Biochemist: The target is a bacterial DUF1080 domain-containing protein: MNSFIGTWQDQGNAKITITGSQNFLTVTYNNGRGPFQGFEIDLTSPVINVNFTDDAPFVGVLGINNGKTQIFWINATVWTKI

The starting binder is a nanobody: ELQLVESGGGLVQAGGSLTVSCAASGDTSNIKAMGWSRQAPGKERELVAEIMSNGVTLYADTVKGRFTISRDNAKNTLYLQMNSLKPEDTAMYYCAARTRNSLDAFDHWGQGTQVTVSG

The predicted pose of the binder on its target:
């Protein structure tokens, strides 16, 4: 099971759904923004790369903080798995 | 610094109409989208409507056909026209924006304006 697949909550309580199989991922905001294509690199600290075609590609790193699974994006955005 | 200030809330009878407004000031050049969210007592904040800088609009299913979002770029003002209001539309309505340096749906928020629908 890819750790990025699931429903994520941003810092303003909006929901983002990541779907896919193996290393190929699709990112969809619940407000209709997207879908965006991404891929996962399965390292000790898993990495996701997503091409936000309305913006730019961004990289995020999976981590655990206070028992919560989070994506720490390179631009300092943090999503929390729910 | 981007600032969002809502106005136009109030008390209205069921079936009535109300327009709420949001004035954007300060650093408005980085806005990629603006929108409205609402929070009723005891409930989570939920998206109501969004308008992107390219004019594309999105609406929650619960308000489609009744609410219209629009933006006056010359005045940096966002509007939400609410028609056929129901008691379940009672909530604090928050203006929100997404700037170019955030992956969140919205990263700036106003203080909110109360809409109360009676009857």
């Amino acid at each position: 099971m890819n750790s990025f697949i699931g429903t994520w909550q941003d810092q303003g309580n909006a929901k983002i759904t990541i779907t896919g199989s193996q290393n190929f991922l699709t990112v969809t905001y619940n407000n209709g923004r997207g879908p965006f294509q991404g891929f996962e690199i399965d390292l000790t600290s898993p990495v996701i790369n997503v091409n936000f075609t309305d913006d730019a590609p961004f990289v995020g790193v999976l981590g655990i903080n206070n028992g919560k699974t989070q994506i720490f994006w390179i631009n300092a955005t943090v999503w929390t798995k729910i | 610094e981007l600032q969002l200030v809502e106005s136009g809330g109030g008390l209205v009878q069921a079936g009535g109409s109300l327009t709420v407004s949001c004035a954007a000031s300060g650093d408005t050049s980085n806005i990629k989208a603006m929108g409205w969210s609402r929070q009723a007592p005891g409930k989570e904040r939920e998206l109501v409507a969004e308008i992107m800088s390219n004019g594309v609009t999105l609406y929650a299913d619960t308000v489609k056909g009744r609410f219209t979002i629009s933006r006056d770029n010359a005045k940096n003002t966002l509007y939400l026209q609410m028609n056929s209001l129901k008691p379940e539309d009672t909530a604090m309505y928050y203006c929100a924006a997404r700037t170019r340096n955030s992956l969140d749906a919205f990263d700036h928020w106003g203080q909110g304006t109360q809409v109360t629908v009676s009857g």

How does it sit, numbering each chain sequentially?

Structural biologist: The structures and binding effects here are all predictions, not measurements. In the binder's CDR3 loop, L103 nestles among the target's F52, F58, W73 and T77. Its neighbor D104 hydrogen-bonds to target Q11 and W79, but lies near the like-charged D10. The binder's L47, E50 and L58 gather around target N31, while its K32 and E44 form salt bridges with target D55 and K15.

Biochemist: Do the binder replacements N101Y, L103E and D104S together raise binding?

Structural biologist: They don't; they lower predicted binding. The variant has no reliable pose, but L103E would bring a charge into an aromatic patch. That is plausibly costly, though this step cannot separate the three effects.

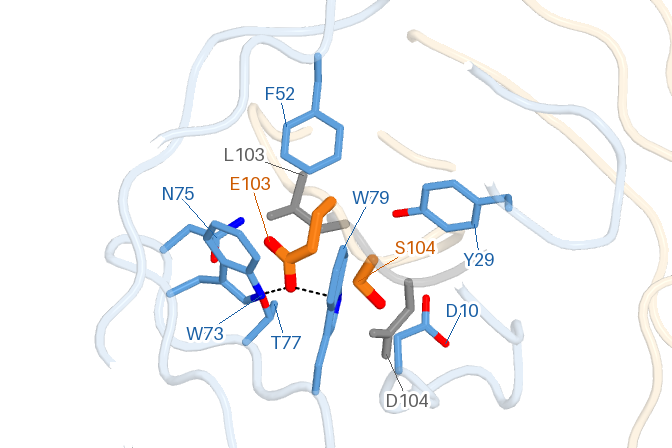
L103E and D104S near target D10, F52 and W73, with old side chains gray, new ones orange and target residues blue. The close-ups each come from a single predicted structure, whose polar contacts are dashed; the text goes by what most predictions agree on, which may be fewer bonds.

Biochemist: Does the S102G variant hold on more tightly?

Structural biologist: Seemingly not; its modelled grip loosens. The serine only grazes target N75 and T77, and the variant's placement is uncertain, so the contacts don't explain the loss.

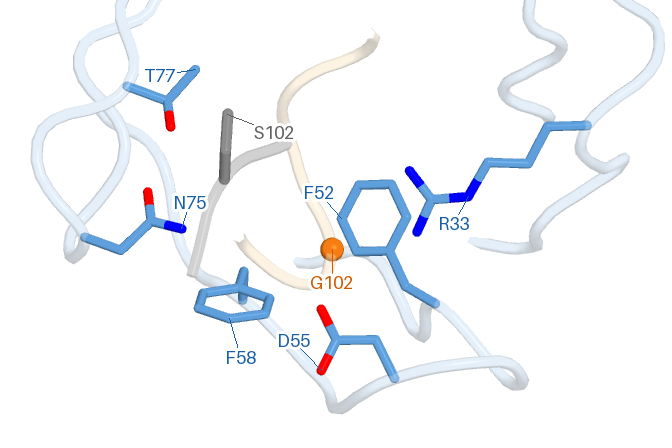
S102G laid onto the baseline pose, near target N75 and T77.

Biochemist: Does L58I weaken or strengthen binding?

Structural biologist: Neither; predicted binding is steady. This CDR2 leucine rests against target N31 and G32. Isoleucine has similar size and greasiness and may substitute, though its position is unresolved. The baseline stays.

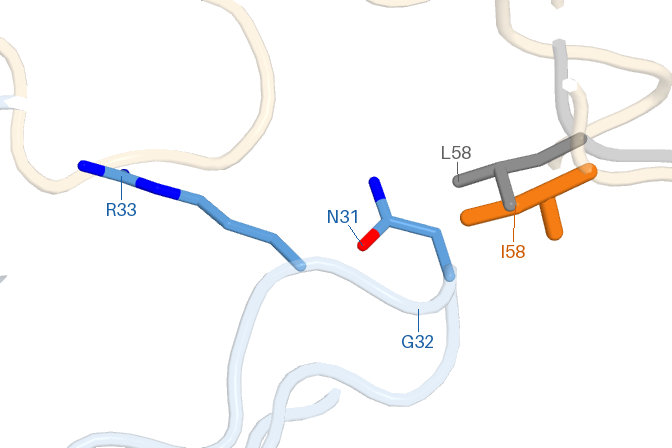
L58I beside target N31, G32 and R33.

Biochemist: Say whether K32Y, S53L and D104Y raise binding.

Structural biologist: They don't; computed binding falls. The binder's S53 has no consistent contact, but K32Y removes the charge paired with target D55, and D104Y puts a bulky ring where aspartate bonds to target Q11 and W79. Without a dependable pose, the cause stays open.

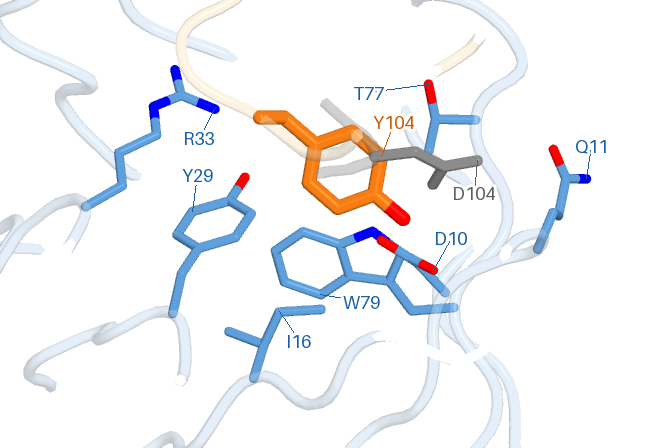
D104Y laid onto the baseline pose, near target D10, Q11 and W79.

Biochemist: Does K32F alone give a tighter hold?

Structural biologist: Seemingly not; the predicted grip stays similar. This CDR1 residue trades its salt bridge with target D55 for packing against the same residue, suggesting that the charge pair is dispensable. The baseline keeps lysine.

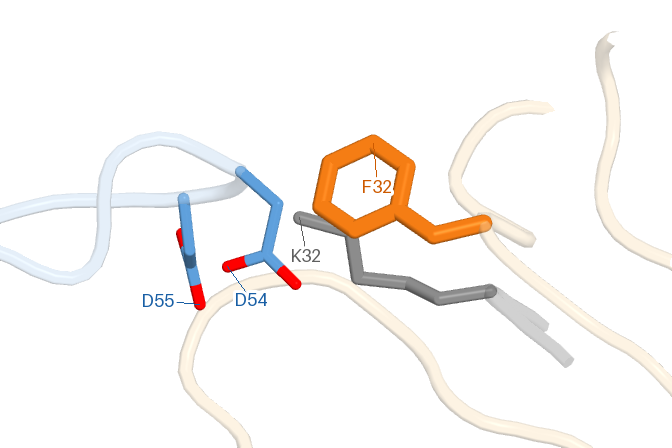
K32F beside target D54 and D55.

Biochemist: Does D104T weaken or strengthen binding?

Structural biologist: It weakens it, in the prediction. Threonine removes the like charge near target D10, but its branched side chain may fit poorly or miss aspartate's hydrogen bonds. That is inference, since the variant cannot be placed reliably.

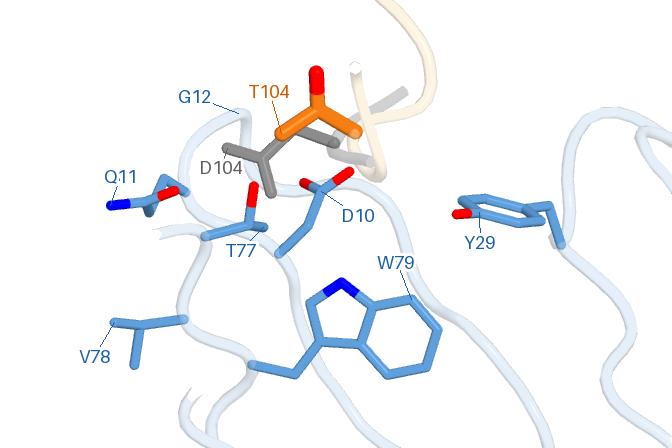
D104T near target D10, Q11 and W79.

Biochemist: Say whether L58Y raises binding.

Structural biologist: It does in the model, and it joins the baseline. Tyrosine still lies against target N31, though no longer G32. Elsewhere, binder M52 meets target R33, binder R98 forms a salt bridge with target D54, and the backbone of binder N101 bonds to target D55, which loses its bridge to binder K32. The gain may come from this broader resettling.

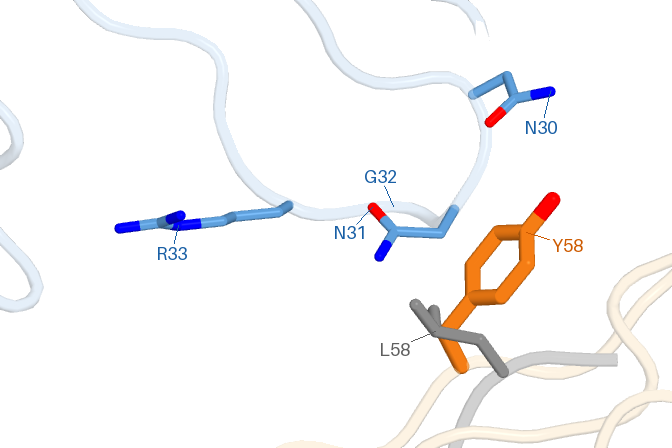
L58Y beside target N31, G32 and R33.

Biochemist: On that baseline, does L103P tighten the hold?

Structural biologist: Seemingly not; the computed grip loosens. Leucine fills the aromatic patch, and its backbone hydrogen-bonds to target Y29. Proline restricts the backbone and lacks an amide hydrogen, which may not suit the loop as it stands. No clear pose emerges.

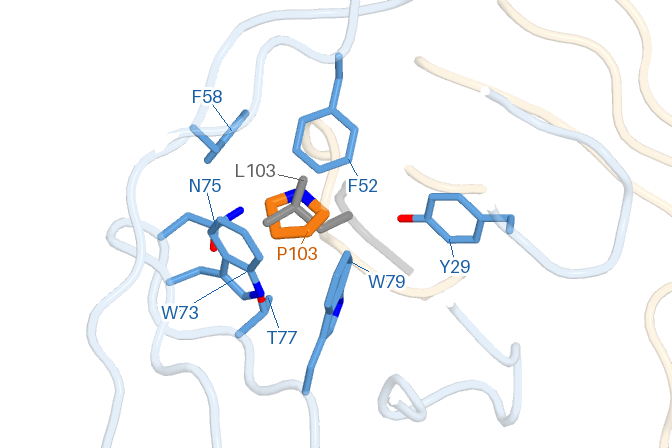
L103P among target Y29, F52, F58 and W73.

Biochemist: Do K32H, E50Y and L103F weaken or strengthen binding?

Structural biologist: They weaken predicted binding sharply. The binder's K32 now only brushes target D54, but E50Y alters a hydrogen-bond partner of target N31, and L103F may crowd the aromatic patch. The pose is uncertain, and no single replacement can be blamed.

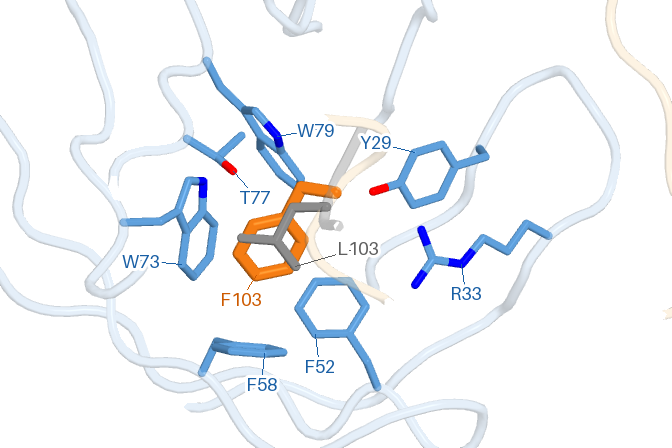
L103F among target F52, F58, W73 and W79.

Biochemist: Does S102G raise binding with Y58 in the binder?

Structural biologist: It doesn't; modelled binding drops again. Here the serine's backbone bonds to target R33. Glycine could do that too, so perhaps its flexibility unsettles this version of the loop, but there is no trustworthy pose to check.

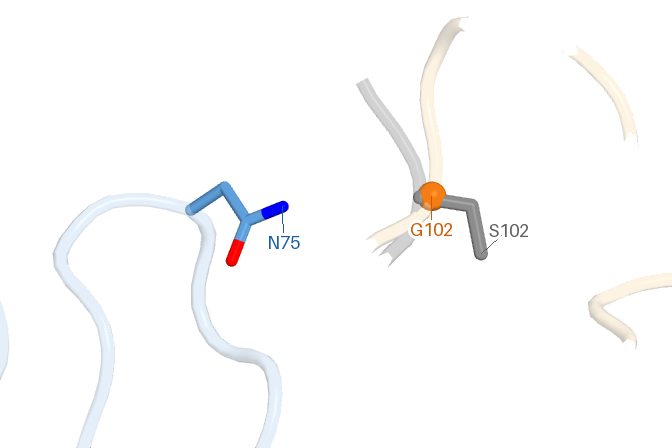
S102G near target N75.

Biochemist: Does the N101S, S102M and D104E variant hold on more tightly?

Structural biologist: Seemingly not; its predicted grip loosens greatly. In the baseline, N101 leans on target F58, with backbone bonds to target D55 and N75. This step shortens that side chain, enlarges the next and keeps a negative charge at the position facing target D10. With the variant's placement unknown, any of these might matter.

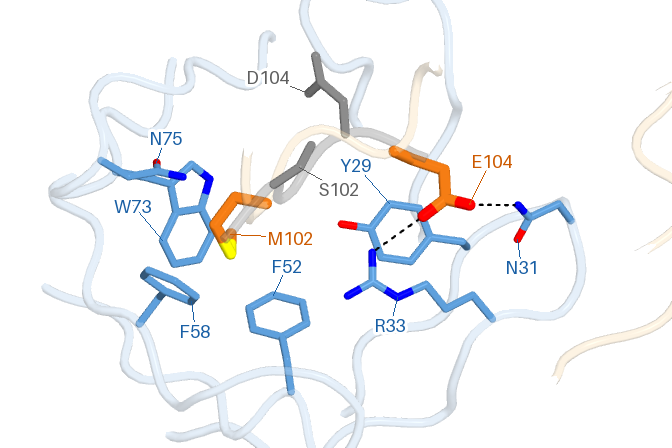
S102M and D104E with target Y29, R33, F58 and N75.

Biochemist: Does L103Y weaken or strengthen binding?

Structural biologist: It weakens computed binding severely. No pose is convincing, but a large ring with a polar hydroxyl may not fit where leucine meets target F52, F58 and W73. An aromatic patch need not welcome another aromatic.

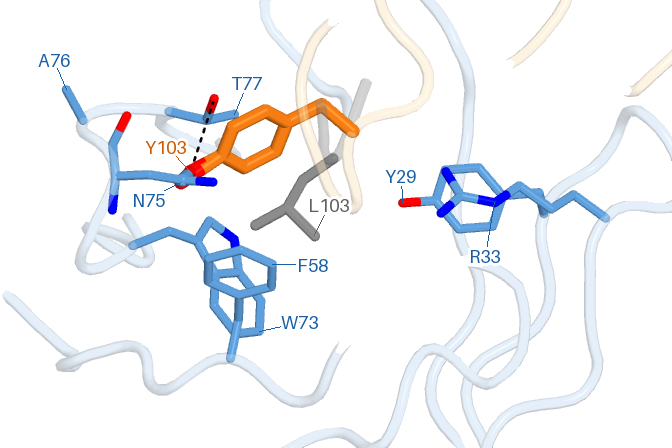
L103Y near target Y29, F58 and W73.

Biochemist: Say whether S102G, L103P and D104G together raise binding.

Structural biologist: They do, by a large predicted margin, and all three enter the baseline. The pose shifts. The binder's G102 makes backbone bonds to target D55 as well as R33. Its P103 keeps the aromatic patch, reaches target W79 and bonds to it through the backbone, in place of target Y29. Its G104 only skims target D10, with the like charge gone. In CDR2, M52 moves from target R33 to D54, while Y58 leaves target N31 to lie against R33 and hydrogen-bond to D54.

S102G and L103P each lower predicted binding alone, so the flanking glycines may let proline seat in a way the earlier loop cannot. D104G has no step of its own, so its share is unknown.

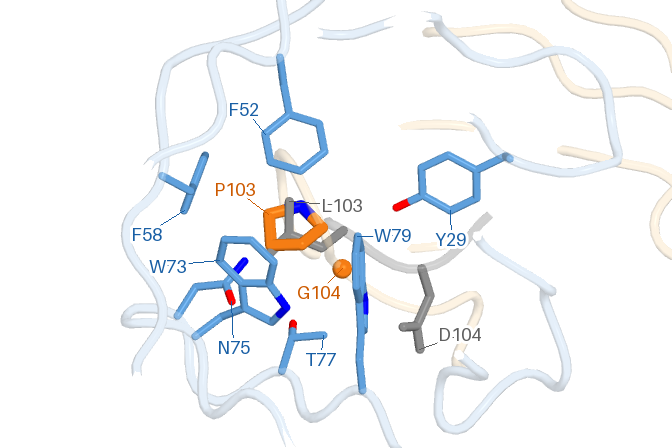
L103P and D104G among target F52, F58, W73, T77 and W79.

Biochemist: Does the A105G variant hold on more tightly?

Structural biologist: Seemingly not; its modelled grip is far looser. Alanine sits snugly against target D10 and Q11, whereas glycine hardly reaches D10. That methyl group probably supplies useful packing, and may also steady a loop already rich in glycine.

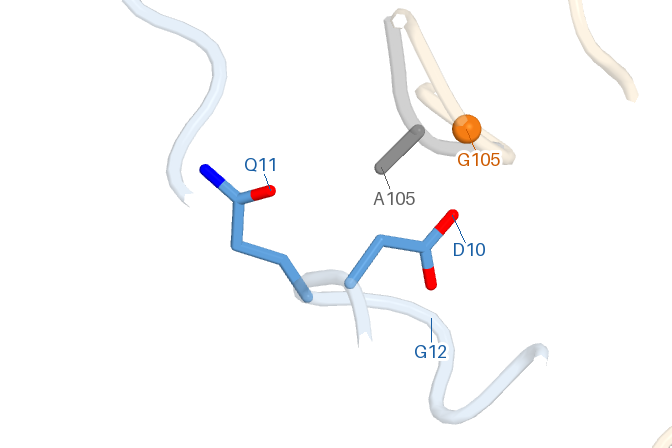
A105G beside target D10, Q11 and G12.

Biochemist: Do R100K, N101E and F106T weaken or strengthen binding?

Structural biologist: Neither; it is predicted to hold steady, and the baseline stands. Lysine keeps arginine's bond to the backbone of target N75. Glutamate preserves asparagine's contacts with target D55, F58 and N75, though it brings a like charge near D55. Binder position 106 scarcely meets target G12 either way. A backbone bond from binder R45 to target N13 disappears with no evident net cost.

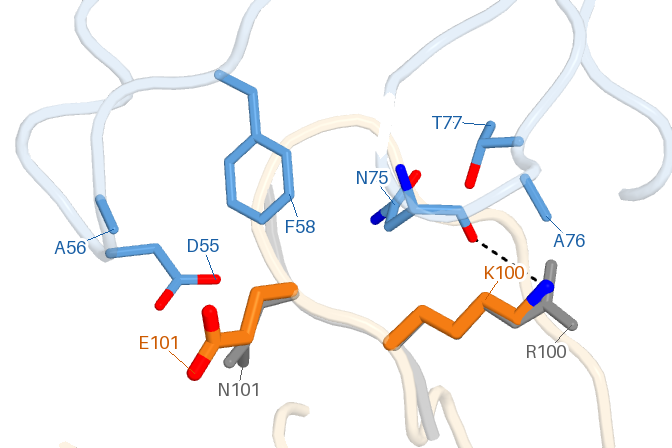
N101E and R100K near target D55, F58 and N75.

Biochemist: Say whether N101G raises binding.

Structural biologist: It does, as computed, and it is carried into the baseline. Glycine keeps the backbone bond to target N75 but gives up packing against target D55 and F58. The contacts don't explain the gain; possibly the loop turns with less strain.

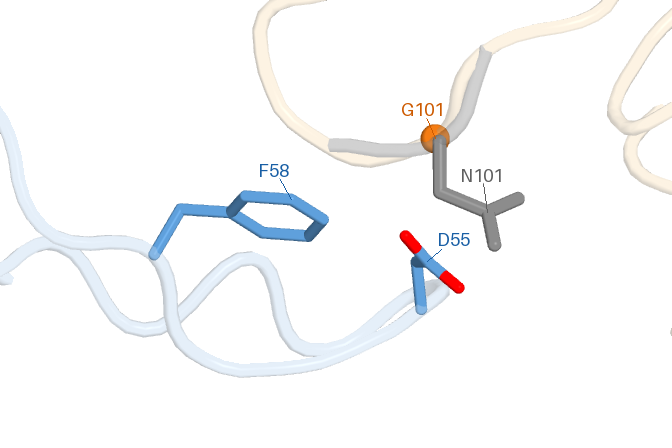
N101G beside target D55 and F58.

Biochemist: Do R98N, R100N and G101P give a tighter hold?

Structural biologist: Seemingly not; the expected grip is much looser. R98N removes a like charge near target R33 but leaves no stable contact. The binder's N100 and P101 rest against target N75 and D55 respectively, and both positions lose their hydrogen bonds to N75. Binder P103 gains contact with N75, but binder A60 loses its backbone pairing with target N31. The lost bonds are a plausible cause, though the replacements can't be disentangled.

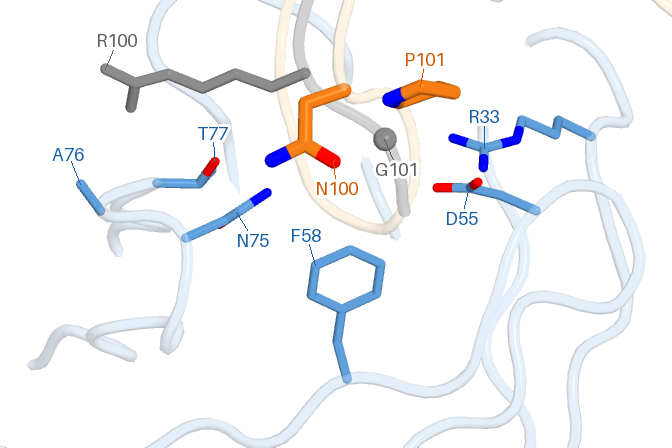
R100N and G101P near target D55, F58 and N75.

Biochemist: Does E50Y alone weaken or strengthen binding?

Structural biologist: It weakens predicted binding. Glutamate hydrogen-bonds to target N31, while tyrosine lies against target R33 instead, and binder A60 again loses its bond to N31. The new packing apparently fails to repay those polar links.

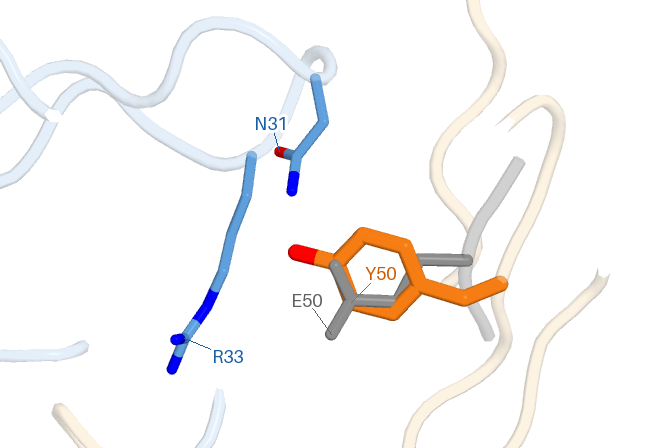
E50Y beside target N31 and R33.

Biochemist: Which design comes out best overall?

Structural biologist: The one carrying L58Y, N101G, S102G, L103P and D104G. It is predicted to bind far better than the start, with moderate confidence in its interface.

Its sequence is: ELQLVESGGGLVQAGGSLTVSCAASGDTSNIKAMGWSRQAPGKERELVAEIMSNGVTYYADTVKGRFTISRDNAKNTLYLQMNSLKPEDTAMYYCAARTRGGPGAFDHWGQGTQVTVSG

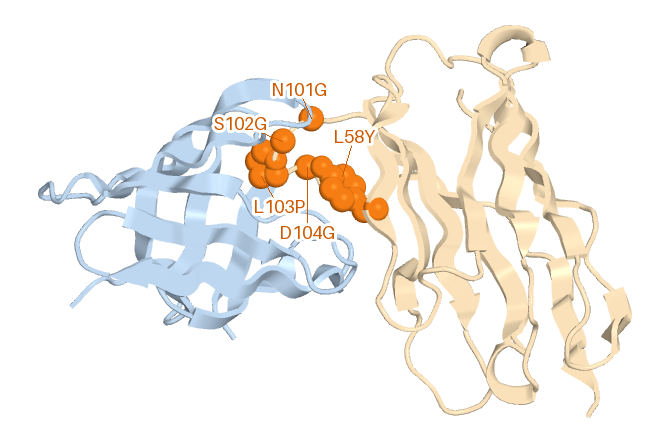
The whole final complex, with the target pale blue, the binder pale orange and side chains that differ from the start as orange spheres.

Biochemist: So what does this target want from a binder?

Structural biologist: The predictions favor a compact CDR3 tip, with P103 against the target's F52, F58, W73, T77 and W79 and glycines around it. The binder's G101 and G102 offer backbone bonds to target N75, R33 and D55. Binder position 100 suits a long hydrogen-bond donor, arginine or apparently lysine, and position 105 needs alanine's methyl against target D10 and Q11. Outside that loop, they favor binder Y58 reaching target R33 and D54, with binder E50 and the A60 backbone holding target N31.

They disfavor tyrosine at binder position 50, glycine at 105, combinations that lose the bonds to target N75 and, at least in the earlier loop, tyrosine at 103. They also favor treating the tip as a unit, because replacements that lower predicted binding alone can belong to a combination that raises it greatly.